# Shaping a minibinder against a bacterial HU protein

The target is an HU domain-containing protein from bacteria.

Target sequence: MANMLKALNTFRPKIKLAKTAGMKQVVEFIASRTGLNKGQIQMVLAELADTVIFFNKQGQGVKLEGLGTYLPKIDTEGKISVSHRLDRYIKSALNVEGGFTGKIENRKNIGKSKEEFIAMWNEAHPDDPISLN

Starting minibinder: SLSEEERRERLKQALQAAVSAFQRARSSSSSGSESGRRLIARAVSLASSAIAAALTGDPELFERKLRELQ

The two are predicted to dock like this:
Amino acid sequence: MANMLKALNTFRPKIKLAKTAGMKQVVEFIASRTGLNKGQIQMVLAELADTVIFFNKQGQGVKLEGLGTYLPKIDTEGKISVSHRLDRYIKSALNVEGGFTGKIENRKNIGKSKEEFIAMWNEAHPDDPISLN
Amino acid sequence: SLSEEERRERLKQALQAAVSAFQRARSSSSSGSESGRRLIARAVSLASSAIAAALTGDPELFERKLRELQ
């Protein structure tokens, strides 16, 4: 039996991710923007990563201004993980007009209601409908 | 409004300040001391804002943070 989650997962807008930029691309981007030596850029990035590990190992969160906050967590099996809270600046920059230039699948469905997603599912899957009540 | 050359120079200065801050933290010898931890914390704050400034092209991200830490 189909449910609301199936309709959402099928029809909701989704970002179609491009290939992930690796460290080399990031360093080259910063170097071109600043004129700074690539080795110095790599050193700063490595020091930031090492600092997150240093403080998180001691149960201390790390706030990386402009990038976000890294907080250690533990599960019921005693396994340590790290959560990341996005800095407000990045969130704002992505949502200004023209800020996002990537590809969105199902773009035409932005703003549709739950009822509209259910209707779209029932039209596409008449043999497996979701109740509108 | 900034010229492209002014923006580039300010972003370069931001990253150079971050490099200098980490070098100072390393040369103060012990990261286990309270003063060493403060130098590392300062270096991290400057570096993250400098990287964010470089990635966004907005040197004010760093310069506001520098003023705040003074």

Every structure here is computed rather than measured, and so is every gain, loss or tie.

## Variant 1: L11I and F22I

The variant with L11I and F22I is predicted to be an improved binder. Both swaps sit in helix 1. Binder Phe22 lay against target Glu47, and the smaller Ile22 meets target Met43 as well, while Ile11 gives up leucine's contact with target Thr34.

The whole binder shifts, bringing its Val19 to target Gln40 and its Gln23 to target Met43 at the cost of some helix 2 packing. The new seating may matter more than either side chain. This design becomes the current lead.

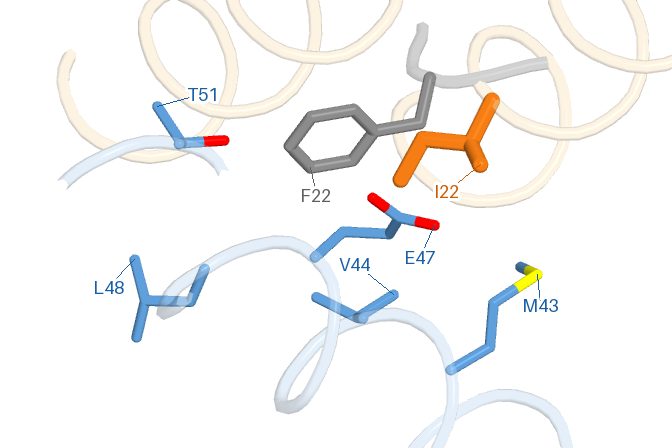
F22I near target Met43, Val44 and Glu47, with the old side chain in gray, the new one in orange and target residues in blue. Each close-up shows one of several predicted models, with close polar atoms joined by dashes; the text follows the consensus of the predictions, so the two can differ.

## Variant 2: R37A, A41G and A52M

As a result of R37A, A41G and A52M, predicted affinity falls sharply. In the current lead, these helix 2 residues all touch the target: Arg37 at Phe54, Ala41 at Thr51, Phe54 and Phe55, and Ala52 at Glu65. The variant cannot be placed reliably. Trimming side chains over the aromatic patch may remove packing, and glycine tends to loosen helices. The swaps are dropped.

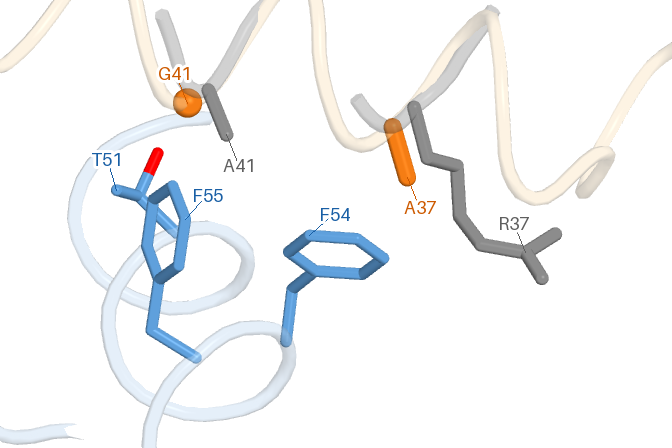
R37A and A41G beside target Thr51, Phe54 and Phe55.

## Variant 3: V19I, A52H and L55E

After V19I, A52H and L55E, the binder is expected to gain affinity over the current lead. Its Ile19 keeps valine's contacts with target Gln40 and Met43. Its His52 reaches beyond target Glu65 to Gly66 and Tyr89, hydrogen bonding to the Gly66 backbone. Its Glu55 trades leucine's packing on target Tyr89 for a salt bridge with target Arg33. Any of these could contribute, and all three carry forward.

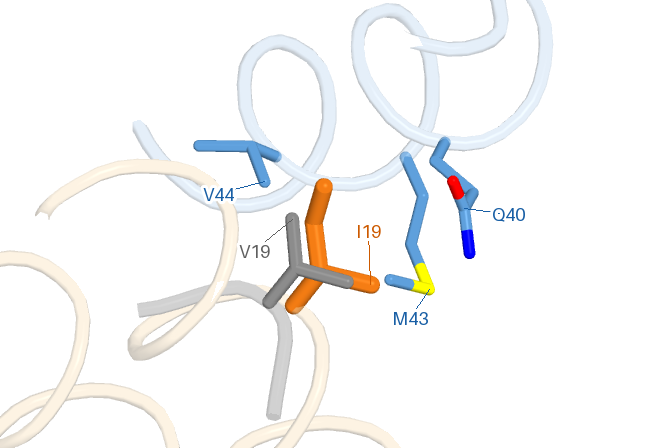
V19I beside target Gln40, Met43 and Val44.

## Variant 4: S28E, G36R and E55Q

The binding prediction for S28E, G36R and E55Q is essentially no change. Binder positions 28 and 36 make no lasting contact before or after. Neutral Gln55 loses the salt bridge to target Arg33 and rests on target Tyr89 instead, so one contact may offset the other. The current lead stays.

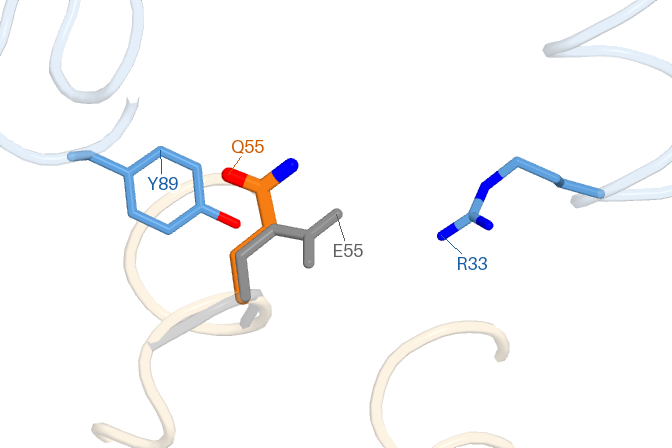
E55Q with target Arg33 and Tyr89.

## Variant 5: I19V and A41G

The variant with I19V and A41G is modelled as a weaker binder. Binder Val19 still meets target Gln40 and Met43. Gly41, however, only grazes target Thr51 and Phe55, where alanine packed against both and against Phe54. Losing that alanine methyl is a plausible cause, though the two swaps are not separated. Neither is kept.

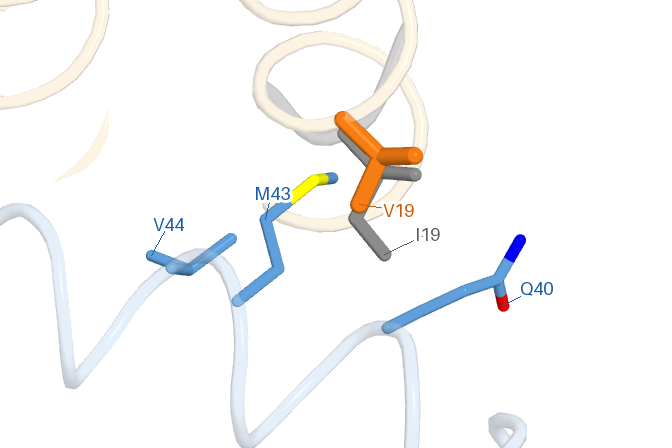
I19V near target Gln40, Met43 and Val44.

## Variant 6: K12T and I19F

With K12T and I19F, computed affinity drops steeply. In helix 1 of the current lead, Lys12 lies along target Thr34 and Leu36, and Ile19 against target Gln40 and Met43. No trustworthy complex emerges for the variant. Threonine may be too short, or the phenyl ring too bulky, and both are discarded.

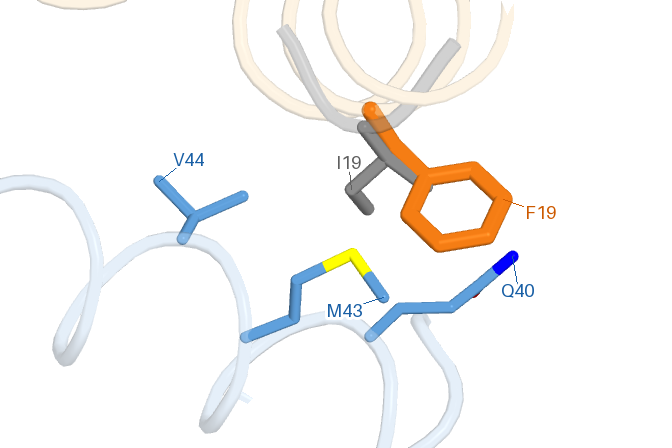
I19F with target Gln40, Met43 and Val44.

## Variant 7: E34H, A41E and S49G

After E34H, A41E and S49G, the binder is expected to lose much of its affinity. Its Glu34 only brushed the target, but its Ala41 sat on the aromatic patch and its Ser49 hydrogen bonded to target Glu65. The new binding mode is uncertain. A charge against the phenylalanines would probably be costly, as would losing the serine hydroxyl. The current lead stands.

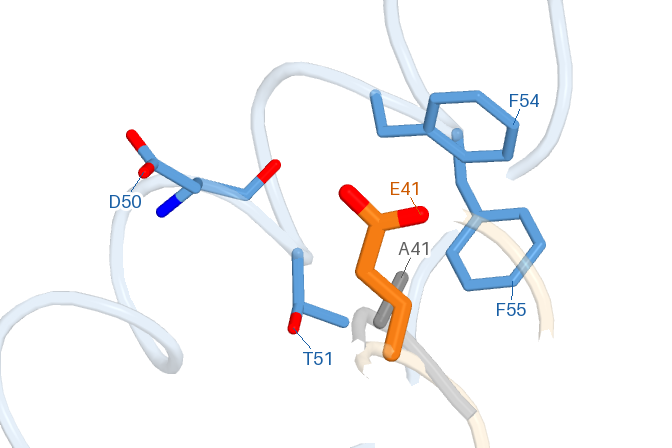
A41E beside target Asp50, Thr51, Phe54 and Phe55.

## Variant 8: L61H

The binding prediction for L61H is a gain. Leu61, in binder helix 3, had no stable target contact, whereas His61 hydrogen bonds to target Glu65. Binder Ser48 also regains a hydrogen bond to that residue's backbone, lost in variant 3. Histidine seems to offer this acidic loop residue a polar partner, which leucine cannot. The swap joins the current lead.

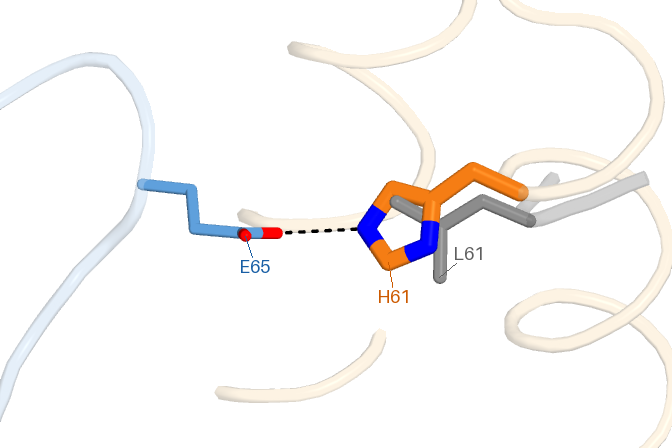
L61H with target Glu65.

## Variant 9: Q16Y, E34A and E55G

The variant with Q16Y, E34A and E55G is predicted to be a badly compromised binder. In the current lead, Gln16 rests on target Leu36, Glu34 skims target Phe54, and Glu55 pairs with target Arg33. The variant has no dependable placement. Since glutamine was tolerated at binder position 55, the missing charge alone is an unlikely explanation. Tyrosine's bulk or glycine's flexibility may matter more. None is kept.

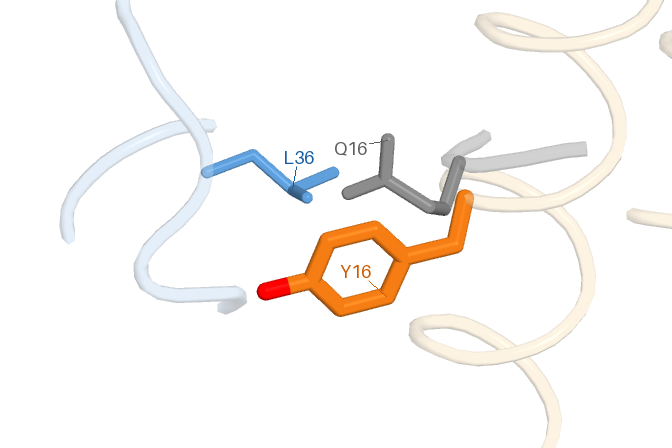
Q16Y next to target Leu36.

## Variant 10: I11L, L15A and I22L

As a result of I11L, L15A and I22L, modelled affinity decreases greatly. Binder Ile11 was marginal to the interface, but Leu15 packed against target Leu36 and Ile22 against target Met43 and Val44. The new contacts cannot be read with confidence. All three replacements are nonpolar, which suggests that helix 1 depends on size and shape too. The current lead is unchanged.

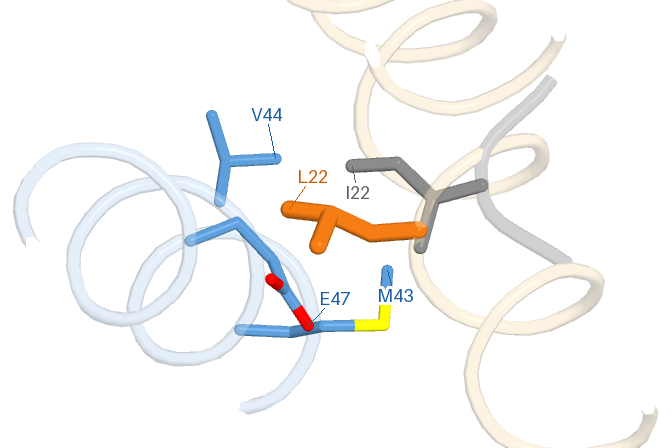
I22L, with the variant laid onto the earlier design's pose, near target Met43, Val44 and Glu47.

## Variant 11: R8K and A41D

After R8K and A41D, a large loss in affinity is expected. Binder Arg8 lay against the like-charged target Arg33, and lysine keeps that charge. Asp41 is the harsher change, putting a carboxylate where a methyl met target Thr51, Phe54 and Phe55. This echoes variant 7, although without a credible complex the blame is an inference. Both swaps are dropped.

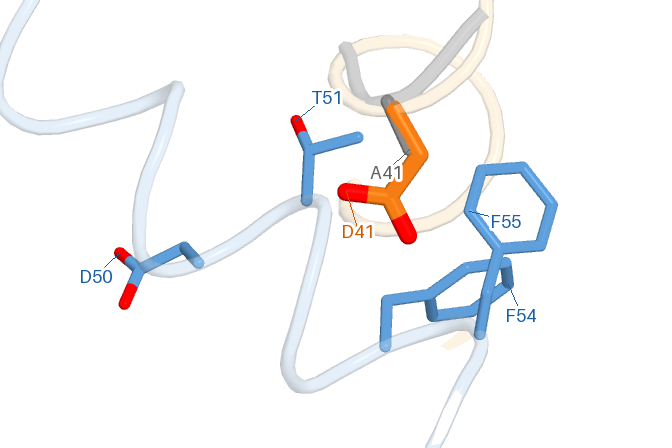
A41D, with the variant laid onto the earlier design's pose, near target Asp50, Thr51, Phe54 and Phe55.

## Variant 12: R38L and S49R

The binding prediction for R38L and S49R is a heavy loss. Binder Leu38 keeps arginine's contact with target Phe54 and adds Phe55. Binder Arg49 still touches target Glu65 but lacks serine's hydrogen bond, and Ile22 slips off target Val44. The extra hydrophobic contact apparently cannot compensate, and the current lead stays.

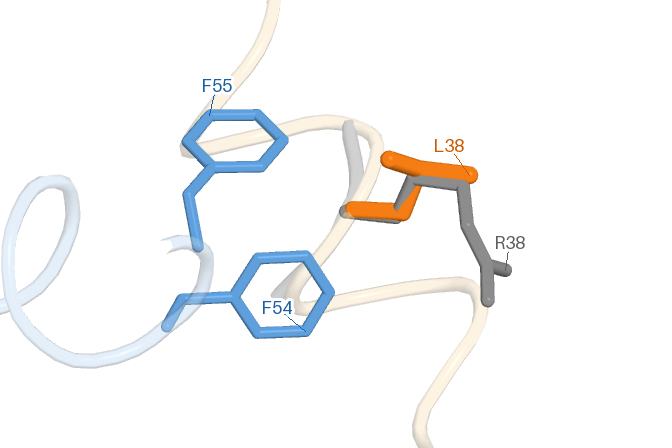
R38L beside target Phe54 and Phe55.

## Variant 13: I19V, R37M and S49E

The variant with I19V, R37M and S49E is modelled as a far poorer binder. The swaps alter the binder's partners for target Gln40 and Met43 (Ile19), Phe54 (Arg37) and Glu65 (Ser49), and no convincing bound arrangement results. Repulsion between the new Glu49 and target Glu65 is one reasonable suspect. Nothing carries forward.

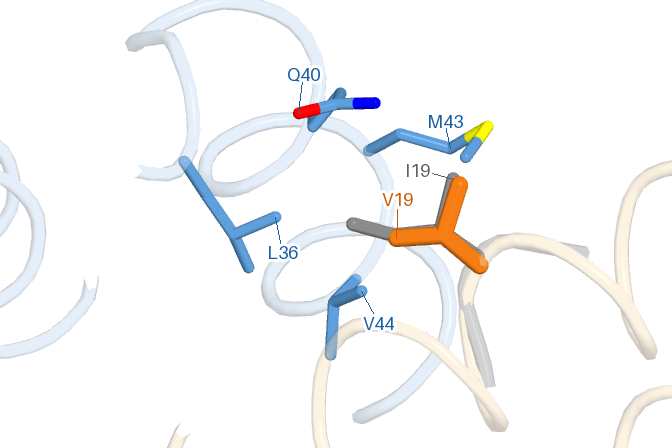
I19V with target Leu36, Gln40, Met43 and Val44.

## Variant 14: I19Y and R26I

With I19Y and R26I, predicted affinity plunges. Binder Arg26 lay on target Met43 and formed a salt bridge with target Glu47, which isoleucine cannot do. Tyr19 puts a ring where isoleucine fitted, as in variant 6, and again the binder's position is unresolved. Crowding or the lost charge pair could be responsible. Both swaps are set aside.

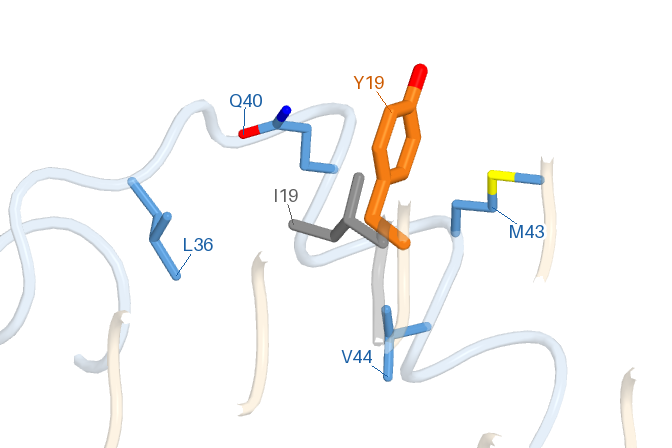
I19Y near target Leu36, Gln40, Met43 and Val44.

## Variant 15: S35E

After S35E, the binder is expected to roughly match the current lead in affinity. Neither serine nor glutamate at this helix 2 position holds a target contact. A salt bridge appears elsewhere, between binder Glu4 and target Arg33, with no evident benefit. The swap is not adopted.

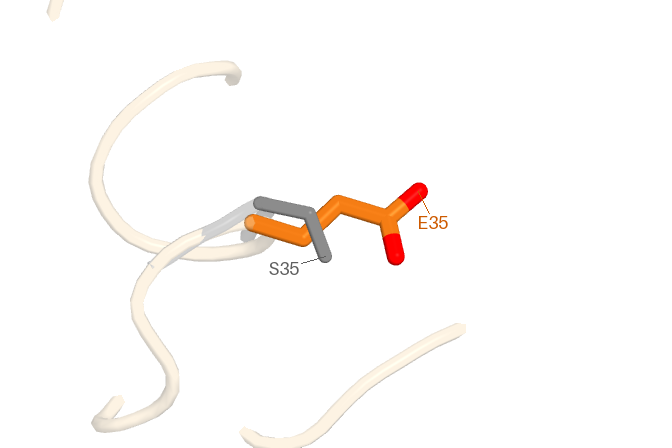
S35E, with no target residue close enough to draw.

## Variant 16: S49R

The binding prediction for S49R alone is a large loss. Arginine might look like a natural partner for target Glu65, yet it only leans against it and forms no salt bridge. The hydrogen bonds from binder Ser49 and His61 to that glutamate both disappear, so geometry seems to outweigh charge here. This swap could account for variant 12 by itself, and serine stays.

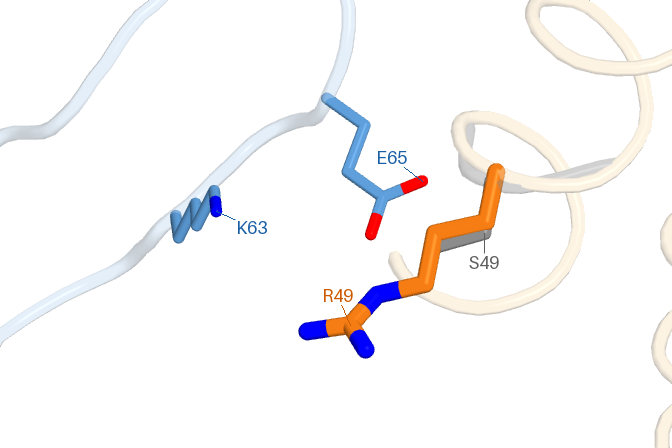
S49R beside target Lys63 and Glu65.

## Variant 17: Q16W and R37Y

The variant with Q16W and R37Y is predicted to be a much weaker binder. Binder Gln16 lay on target Leu36 and binder Arg37 on target Phe54. Aromatic rings could suit such partners in principle, but the variant finds no reliable fit. Rigid rings may fail where flexible chains could adapt. The current lead holds.

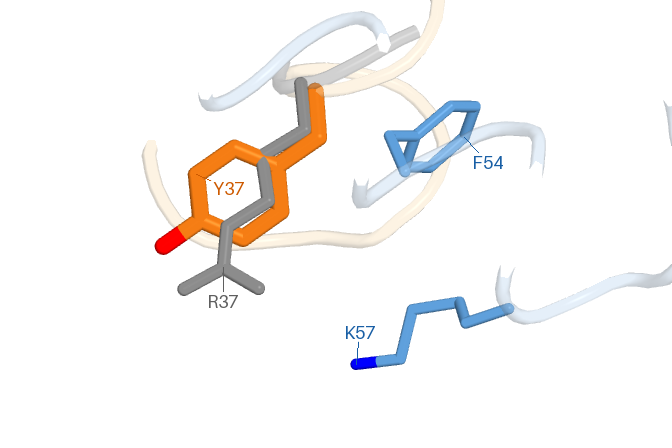
R37Y with target Phe54 and Lys57.

## Variant 18: S30P and S45I

As a result of S30P and S45I, computed affinity increases. Binder Ser45 hardly reached target Lys63 and Leu64, whereas Ile45 packs against target Thr51, Phe55 and Val62, a largely nonpolar surface where helix meets strand. Target Phe54 loses contact with binder Ala41 but gains it with Glu34.

The added packing is the likelier explanation, though Pro30, which has no steady target contact, might stiffen its loop. Both swaps are kept.

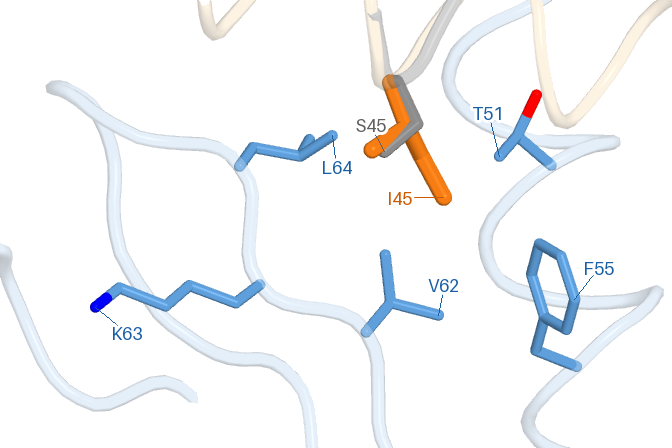
S45I among target Thr51, Phe55, Val62, Lys63 and Leu64.

## The resulting design

Variant 18 is the best overall. It carries L11I, V19I, F22I, S30P, S45I, A52H, L55E and L61H, has a confidently modelled interface, and is predicted to bind far better than the starting design.

Final sequence: SLSEEERRERIKQALQAAISAIQRARSSSPSGSESGRRLIARAVILASSAIHAAETGDPEHFERKLRELQ

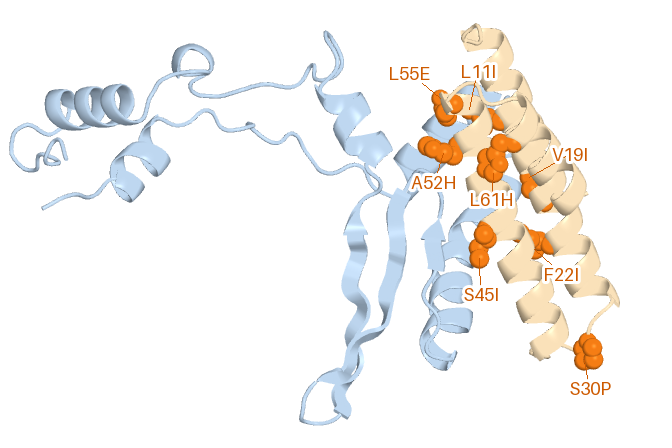
The final complex, with the target in pale blue, the binder in pale orange and side chains that differ from the start as orange spheres.

## What this target wants

Along binder helix 1, the predictions favor medium-sized aliphatic side chains: Leu15 against target Leu36, and Ile19 and Ile22 against target Met43 and Val44. Binder Arg26 adds a salt bridge to target Glu47. Every variant that puts an aromatic ring at binder position 16 or 19 fares poorly, though each carries other swaps too.

Over target Thr51, Phe54, Phe55 and Val62, they favor close nonpolar packing from helix 2, with a small Ala41, a larger Ile45, and the long chains of Arg37 and Arg38 alongside. Glycine or an acid at binder position 41 appears only in losing combinations and looks best avoided.

Around target Glu65, they favor well-placed hydrogen bonds from binder Ser48, Ser49 and His61, with His52 packed nearby. Single swaps make the evidence clearest here: histidine at 61 improves predicted binding, and arginine at 49 greatly weakens it despite the complementary charge. Binder position 55 appears more forgiving, accepting either a glutamate that pairs with target Arg33 or a glutamine that rests on target Tyr89.